# Mutating a helical minibinder against an ABC transporter ATP-binding protein

The binder covered a broad surface of its target, an ABC transporter ATP-binding protein from Bdellovibrionota. This surface ran from an exposed phenylalanine on a strand, through a largely hydrophobic stretch, to a histidine-bearing loop and the helix beside it. The 69-residue binder lay against it with two helices, followed by a short tail.

Target sequence: MLKAKHIYKSFSRNQSHQGKDKIEENKIEILKDLNLEVSVGQTIAILGQSGSGKSTFLSTMSGIDELDEGLIEFNGVELSNLTQDEMTKFRGKNIGIIFQQFHLLSHLTALENVSLPMEIQGSQAKEAKNKALELLSAVGLEDRVDHFPSQLSGGEKQRVAIARSLILDPPLLLADEPSGSLDEDTGQNIMDLIFSLASKRGSTLVLVTHNQELAKRCEKVYLLEHGQLRDVTEEQVMRV

Starting binder: QRERRERSFEERLAALQRRIAALRRQLRRAERRGDRARAKRVRAELLSTLFFYYYIQDWYDMFRNSFFR

Modelled complex:
């Protein structure tokens, strides 16, 4: 279960070297008293347009970026109580992230990309490789395990990224526009795969998207607007 | 194998740093011109790029430390 309470986060414009009397004007509030509660096994959508704060939402919920104010609790653990080293290990074990741009490491094979997070957490290379092979099979890439990202289609790259996000059996999956750089048919197949894997594993899924039809596939839909979330699950036409 | 993984992390991080610098320049230009719509779009892309940069930096830091335990 993820609980976010009274979250504030701003963006600093420049290292201001001009008039110092404008220091307060150098910050742009991105999240403004944002609140969210996510239950175990729930699927939720965060619906928002470009510039609505979706990336800031993801970076704060994953603990990559520090809050200005507020509190995030993940399965009873208050994230602000963790040191940076503790947070990095906690995130790696508990939060799988699927990015729009895949972000595979270009000099690593599909197998090496998938196994890497488990090896980084201290697992033996053989154990991580075996689990990575199972996941690559589960995403339909058993015949591509030794391919480098340059040899894979966009859909195949995203299947590798999905497998990578699952290697540590994380209770939370964050998906950032996971079909956004794919053609419509390929993107649909990727979304079907993500929902299927989340359902089979009982995973909690937080989908961040601008696509209303994808958002409607989740149990709850929240509109991200003016730095806050509003539950729009029952609205027939969602305003983005 | 370690050298290949280190090279892959370093190349990715360097590419992200170059992209971040470019986006910061574009943002400054848009702000000086008063182009609020463009500034909003560039800021969104910059924040998205920073999110991934810090995420991969965390991985690289852990990767390096895993060989000194």
């Amino acid at each position: 279960m993820l609980k976010a309470k009274h979250i504030y986060k701003s963006f600093s414009r420049n290292q201001s070297h001009q008039g110092k009397d404008k220091i307060e004007e150098n910050k742009i509030e991105i999240l403004k008293d944002l609140n969210l509660e996510v239950s175990v096994g729930q699927t939720i959508a965060i619906l928002g347009q470009s510039g609505s704060g979706k990336s800031t939402f993801l970076s704060t919920m994953s603990g990559i970026d520090e809050l200005d104010e507020g509190l995030i609790e993940f399965n009873g653990v208050e994230l602000s109580n963790l040191t940076q080293d503790e947070m990095t290990k906690f995130r790696g074990k508990n939060i799988g992230i699927i990015f729009q741009q895949f972000h595979l490491l270009s000099h690593l094979t599909a197998l090496e990309n998938v196994s890497l997070p488990m090896e980084i957490q201290g697992s033996q290379a053989k154990e991580a490789k075996n689990k990575a092979l199972e996941l690559l099979s589960a995403v339909g890439l058993e015949d591509r395990v030794d391919h480098f990202p340059s040899q894979l289609s966009g859909g195949e790259k995203q299947r590798v990224a999905i497998a990578r996000s699952l290697i540590l059996d994380p209770p939370l999956l964050l998906a950032d526009e996971p079909s956004g750089s794919l053609d419509e048919d390929t993107g649909q197949n990727i979304m079907d795969l993500i929902f299927s894997l989340a359902s089979k594993r009982g995973s909690t899924l937080v989908l961040v998207t601008h696509n209303q039809e994808l958002a409607k596939r989740c149990e709850k839909v929240y509109l991200l607007e003016h730095g806050q979330l509003r539950d729009v699950t029952e609205e027939q036409v969602m305003r983005v | 194998q370690r050298e290949r993984r280190e090279r892959s992390f370093e190349e990715r991080l360097a590419a992200l740093q170059r992209r971040i610098a470019a986006l910061r320049r574009q943002l400054r230009r848009a702000e000086r011109r008063g182009d609020r719509a463009r500034a909003k779009r560039v800021r969104a892309e910059l924040l998205s790029t920073l999110f991934f940069y810090y995420y991969i930096q965390d991985w690289y830091d852990m990767f390096r430390n895993s060989f000194f335990r």

All structures and outcomes here came from computational prediction, and none was tested experimentally. Each mutant was made from, and compared with, the best binder so far, called the working design.

## The aromatic face and the histidine loop

The first mutant combined p.Phe52Asp and p.Phe63Leu. Binder Phe52 had rested on target Phe99 and His103, and Phe63 on target Ile120. On this prediction, the pair would make binding much weaker, and it was dropped. No reliable pose emerged. Burying a carboxylate beside Phe99 may have been costly, though the leucine could also have contributed.

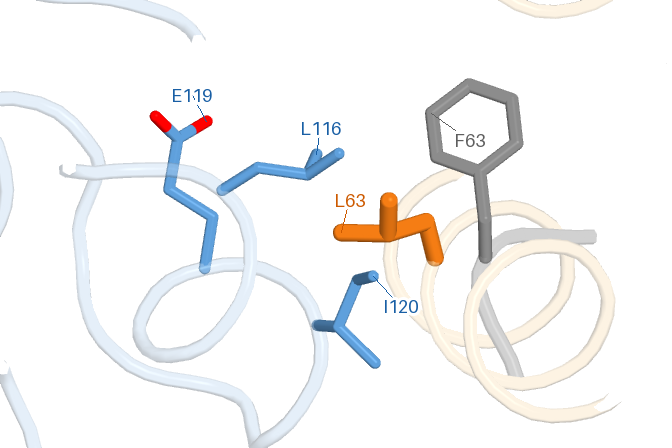
The p.Phe63Leu site, overlaid on the earlier pose near target Leu116, Glu119 and Ile120, with the old side chain gray, the new one orange and target residues blue. Throughout, dashed lines are the polar contacts of just the one model drawn; the discussion ignores those that don't recur across predictions.

Next came p.Ser8Asn with p.Arg43Ala. Binder Ser8 had hydrogen-bonded to the backbone of target Ser106 and His107, while Arg43 lay against target Phe11 and Ile28. The predicted result was a large loss, and neither was kept. The model could not place this mutant confidently. Asparagine may have been too long for the serine's niche, and alanine too short to cover Phe11.

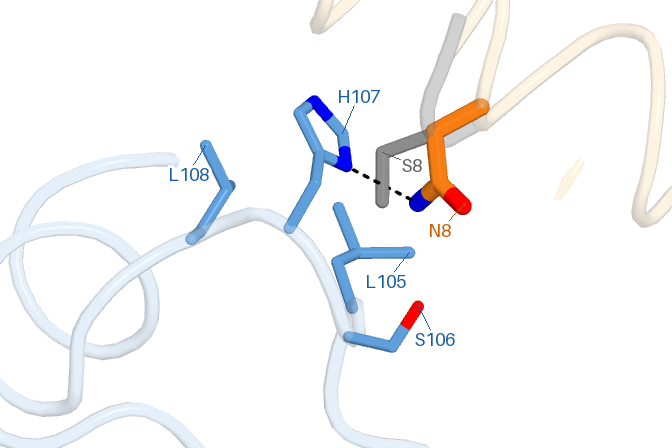
The p.Ser8Asn site beside target Leu105, Ser106, His107 and Leu108.

The mutations p.Arg41Leu and p.Tyr55Thr followed. Binder Arg41 had no consistent partner, whereas Tyr55 touched target Ile64, Ile97 and Phe99. With both made, the modelled interaction was strengthened, and this became the working design. Leu41 grazed target Ser50, and Thr55 retained Phe99. Elsewhere, binder Arg7 reached target His107, while binder Trp59 left target Leu116 and Pro117. Removing the bulky ring perhaps let the helix settle differently, but neither mutation was tested alone.

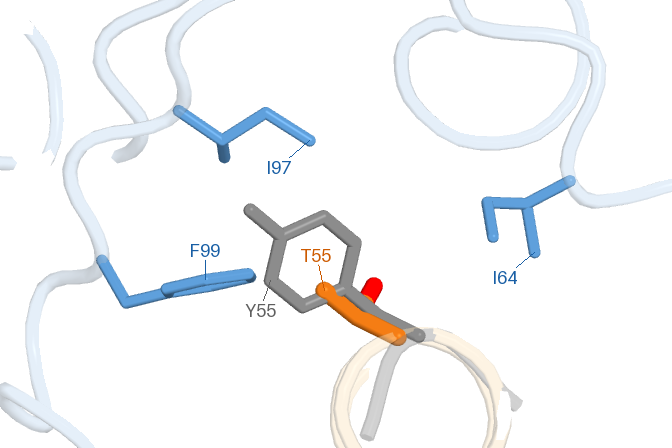
The p.Tyr55Thr site with target Ile64, Ile97 and Phe99.

## The first helix and the Phe11 patch

The mutation p.Arg28Asn changed a binder residue that by now had no regular contact with the target. Relative to the working design, it gave an equivalent predicted binder and was not retained. Asn28 found no partner either, which probably explained the indifference.

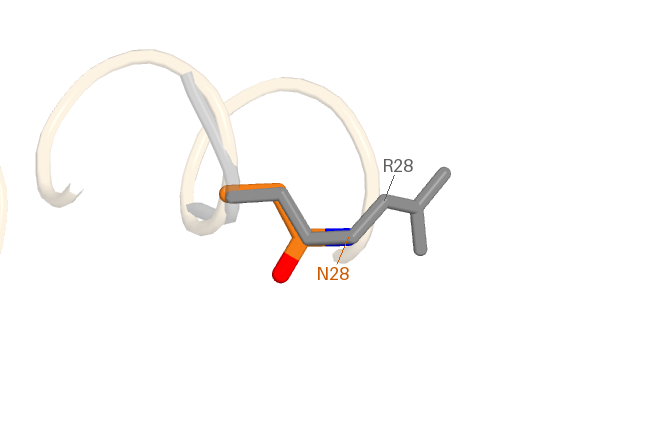
The p.Arg28Asn site, with no target residue near enough to draw.

In p.Phe9Trp, the ring being replaced had nestled against target Leu105 and Leu116. The mutation strongly disfavored binding in the model, so Phe9 stayed. There was no trustworthy pose to inspect, but the leucines plausibly formed a site matched to phenylalanine that could not take the larger indole.

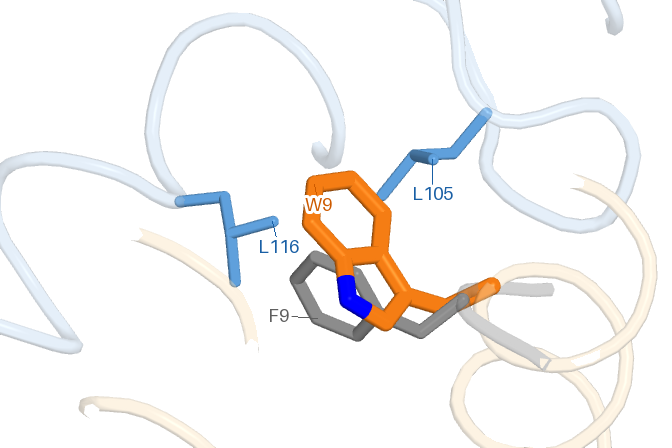
The p.Phe9Trp site, overlaid on the earlier pose with target Leu105 and Leu116.

Binder Arg24 had leaned on target Gln15 before p.Arg24Phe. Modelled with the target, this mutant seemed a far weaker binder and was set aside. Its placement was uncertain. A rigid aromatic ring may have suited this polar edge poorly, although one modest contact hardly explained so large an effect.

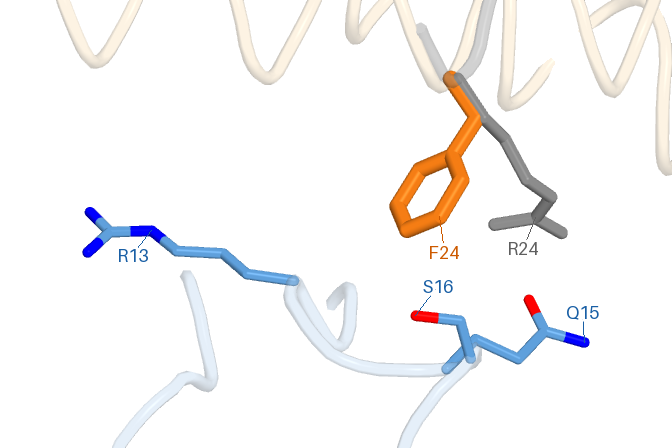
The p.Arg24Phe site, overlaid on the earlier pose near target Arg13, Gln15 and Ser16.

The next mutant paired p.Glu31Leu with p.Leu47Val. Binder Glu31 had formed a salt bridge with target Arg13, and Leu47 had pressed on target Phe11. By this prediction, binding would be much weaker, so both were discarded. Leu31 only brushed Arg13, while Val47 kept Phe11 and added target Ser55 and Thr56. Binder Arg7 and Arg12 also slipped off the histidine loop. The lost salt bridge was a likely cost, though valine's poorer fit in helices could have mattered too.

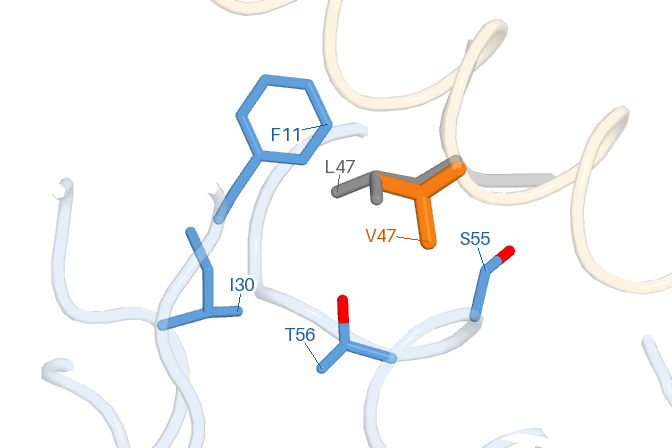
The p.Leu47Val site among target Phe11, Ile30, Ser55 and Thr56.

Then p.Arg7Tyr and p.Phe9Val altered the binder's contacts with target His107 and with target Leu105 and Leu116, respectively. The computed verdict was a heavy loss, and the working design stood. No dependable pose was found. Valine may have underfilled the site that tryptophan seemed to overfill, but the tyrosine's share was unknown.

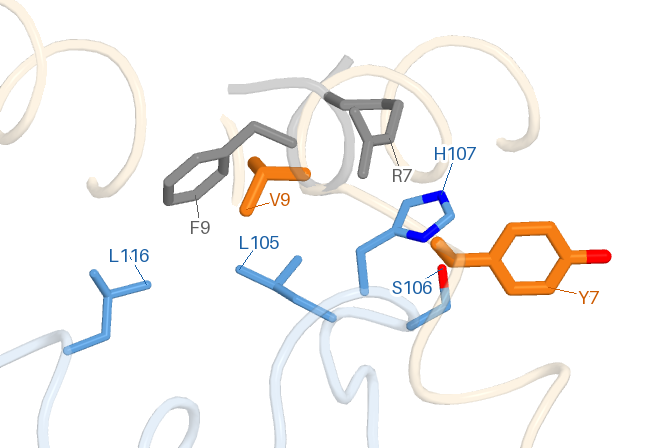
The p.Phe9Val and p.Arg7Tyr sites, overlaid on the earlier pose with target Leu105, Ser106, His107 and Leu116.

## The second helix and the tail

At the binder's tip, p.Arg69Asn removed a positive charge that had sat near target Lys89. The predicted interaction was essentially preserved, and the mutation was not adopted. Asn69 made no lasting contact. Repulsion from an exposed, probably mobile tail had presumably cost little.

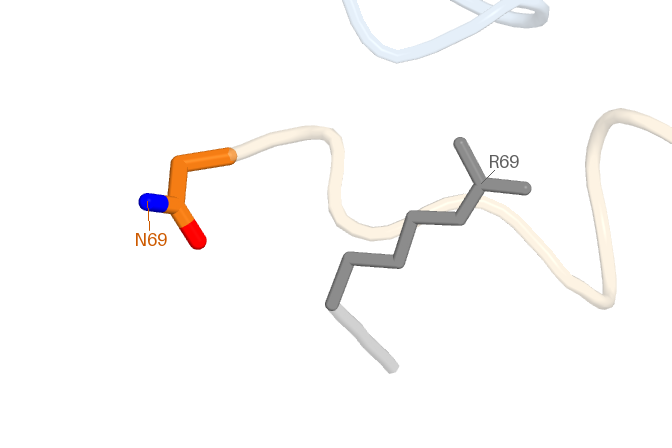
The p.Arg69Asn site, with the old binder overlaid on the new pose and no target residue in range.

The mutation p.Phe52Ala removed a binder ring that had touched target Phe99, Gln101 and His103. It made a better predicted binder, which became the working design. Ala52 still met Phe99 and His103. Binder Ile56 now reached His103, and binder Arg12 moved its hydrogen bond from that histidine to the backbone of target Leu104. A small nonpolar group apparently fitted better here. In hindsight, any harm from Asp52 more likely reflected its charge than the missing ring.

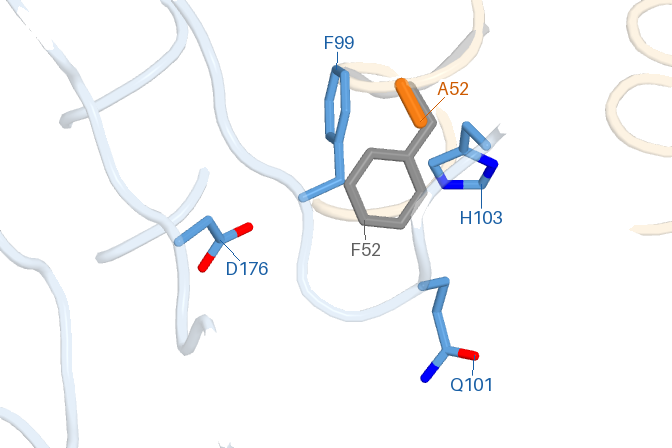
The p.Phe52Ala site with target Phe99, Gln101, His103 and Asp176.

Two more aromatics changed in p.Phe51Leu and p.Trp59Tyr. Binder Phe51 had sat among target Leu58, Ser59, Ile64, Ile97 and Phe99, and Trp59 against target Phe99 and Arg164. Together the mutations strongly disfavored predicted binding and were rejected. The model settled on no convincing pose. Either smaller side chain might have left a central hydrophobic site underfilled.

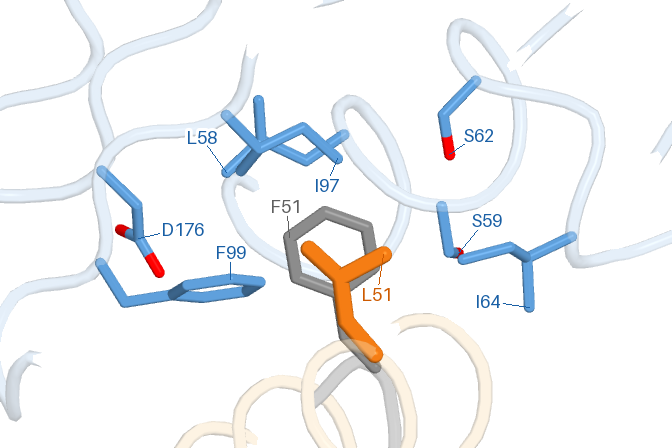
The p.Phe51Leu site, surrounded by target residues including Leu58, Ser59, Ile64, Ile97 and Phe99.

The mutant with p.Lys40Arg and p.Leu50Met changed one binder residue that touched target Gly51 and another with no stable contact. In the modelled complex it seemed no different as a binder, and it was not carried forward. Arg40 added a hydrogen bond to the Gly51 backbone, while Met50 remained unengaged. The new bond may merely have replaced one to water.

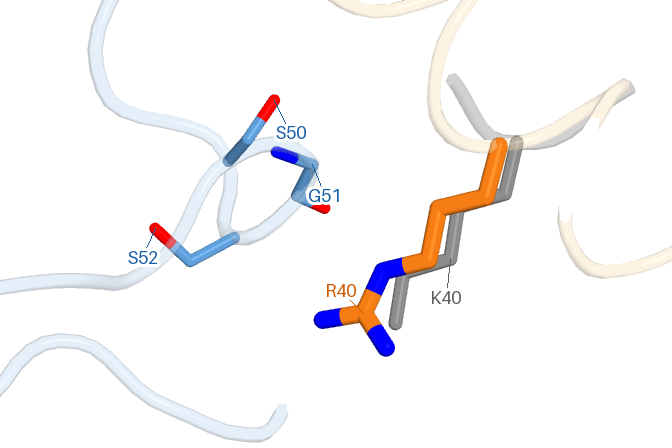
The p.Lys40Arg site beside target Ser50, Gly51 and Ser52.

Before p.Met62Tyr, the binder's methionine had lain between target Thr88 and Ile120. The prediction was for much weaker binding, so Met62 remained. Yet Tyr62 kept both neighbors, touched target Lys89 and hydrogen-bonded to target Gln121. These contacts did not explain the loss; perhaps a rigid ring fitted less comfortably than a flexible chain.

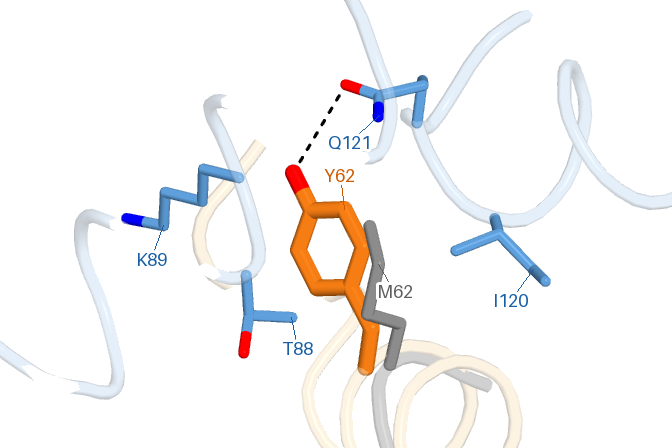
The p.Met62Tyr site with target Thr88, Lys89, Ile120 and Gln121.

The same methionine changed in p.Met62Trp, alongside p.Phe63Arg, which replaced the binder ring resting on target Ile120. The computed call was a large loss, and both were abandoned. No credible pose resulted. Another bulky ring at position 62 could have been responsible, as could a charge against the isoleucine.

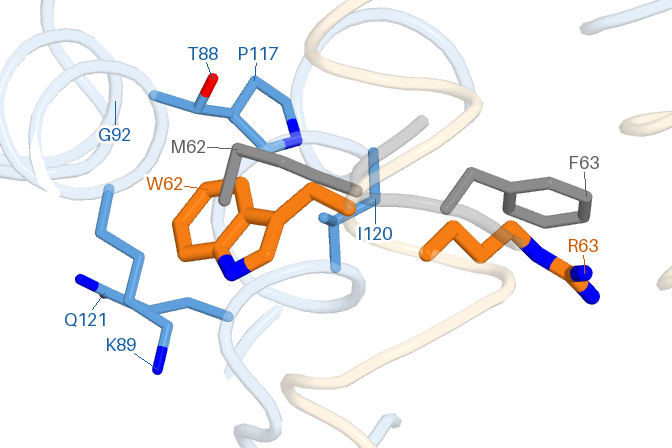
The p.Met62Trp and p.Phe63Arg sites near target Thr88, Lys89, Pro117, Ile120 and Gln121.

## Around the target's His103

Next, p.Arg12Leu was joined by p.Ser48Gln. Binder Arg12 had hydrogen-bonded to the backbone of target Leu104, while Ser48 only skimmed target Ser55 and Asp176. Once both were made, the predicted interaction was strengthened, giving a new working design. Leu12 lay against target His103. Gln48 hydrogen-bonded to target Gln100 and Asp176 and made a backbone hydrogen bond with target Ser55. Glutamine's longer reach and leucine's compact nonpolar surface were both plausible benefits, but they could not be separated.

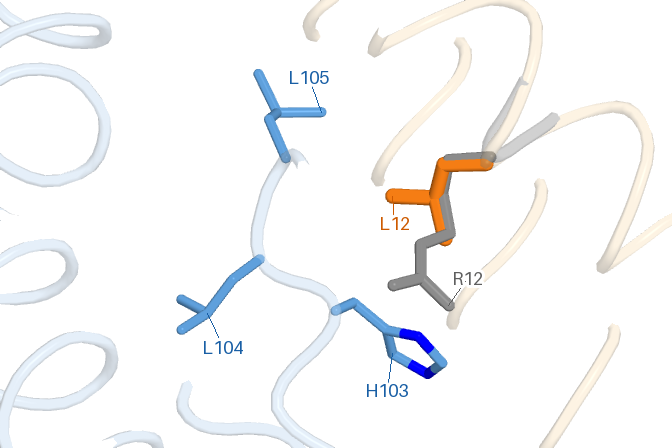
The p.Arg12Leu site with target His103, Leu104 and Leu105.

The mutation p.Leu12Phe revisited that His103 contact, together with p.Arg5Lys. Binder Arg5 had lain along target Leu108 and Leu116 and formed a salt bridge with target Glu119. Against the working design, this mutant was a poorer predicted binder and was not kept. Lys5 retained Leu108 and the salt bridge but lost Leu116. Phe12 added target Leu105, while binder Ser8 lost that contact and binder Arg7 and Glu11 stopped packing against target His107. The ring may have nudged the helix away, or lysine may have anchored it less well.

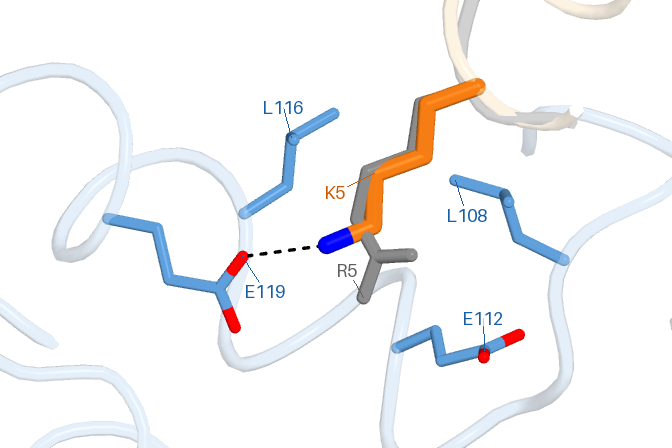
The p.Arg5Lys site with target Leu108, Glu112, Leu116 and Glu119.

## The whole interface

The best design carried p.Arg12Leu, p.Arg41Leu, p.Ser48Gln, p.Phe52Ala and p.Tyr55Thr. It was predicted to bind far better than the starting binder, with a confidently modelled interface.

Final binder: QRERRERSFEELLAALQRRIAALRRQLRRAERRGDRARAKLVRAELLQTLFAYYTIQDWYDMFRNSFFR

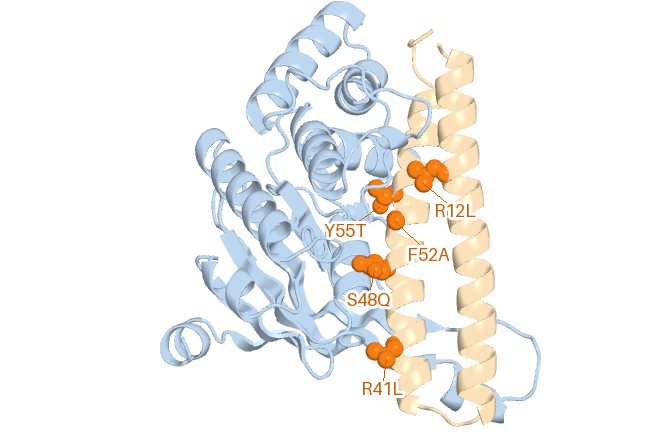
The final complex, with the target pale blue, the binder pale orange and side chains that differ from the start as orange spheres.

The predictions favored a close-fitting nonpolar center. Binder Phe9 covered target Leu105 and Leu116, Phe51 and Trp59 flanked target Phe99, and flexible Met62 joined Phe63 at target Ile120. Between these larger groups, a small uncharged residue suited binder position 52. Thr55 and Leu12 also appeared suitable, though each arrived with a second mutation.

Around that center, the favored design matched polar partners. Binder Ser8 bonded to the backbone of the target's histidine loop, and Gln48 reached target Gln100 and Asp176. Binder Arg4, Arg5, Glu31 and Asp58 paired with target Glu112, Glu119, Arg13 and Arg91, respectively. Binder Leu27, Arg43, Leu46 and Leu47 covered target Phe11.

The predictions argued against enlarging binder Phe9 or placing aromatic rings at binder positions 24 and 62. Less certainly, because the mutations came in pairs, they discouraged shrinking Phe9, Phe51 or Trp59, putting charge at 52 or 63, and removing the Glu31 salt bridge. Mutations at binder positions 28, 40, 50 and 69 offered little, and extra contacts alone were no assurance of stronger predicted binding.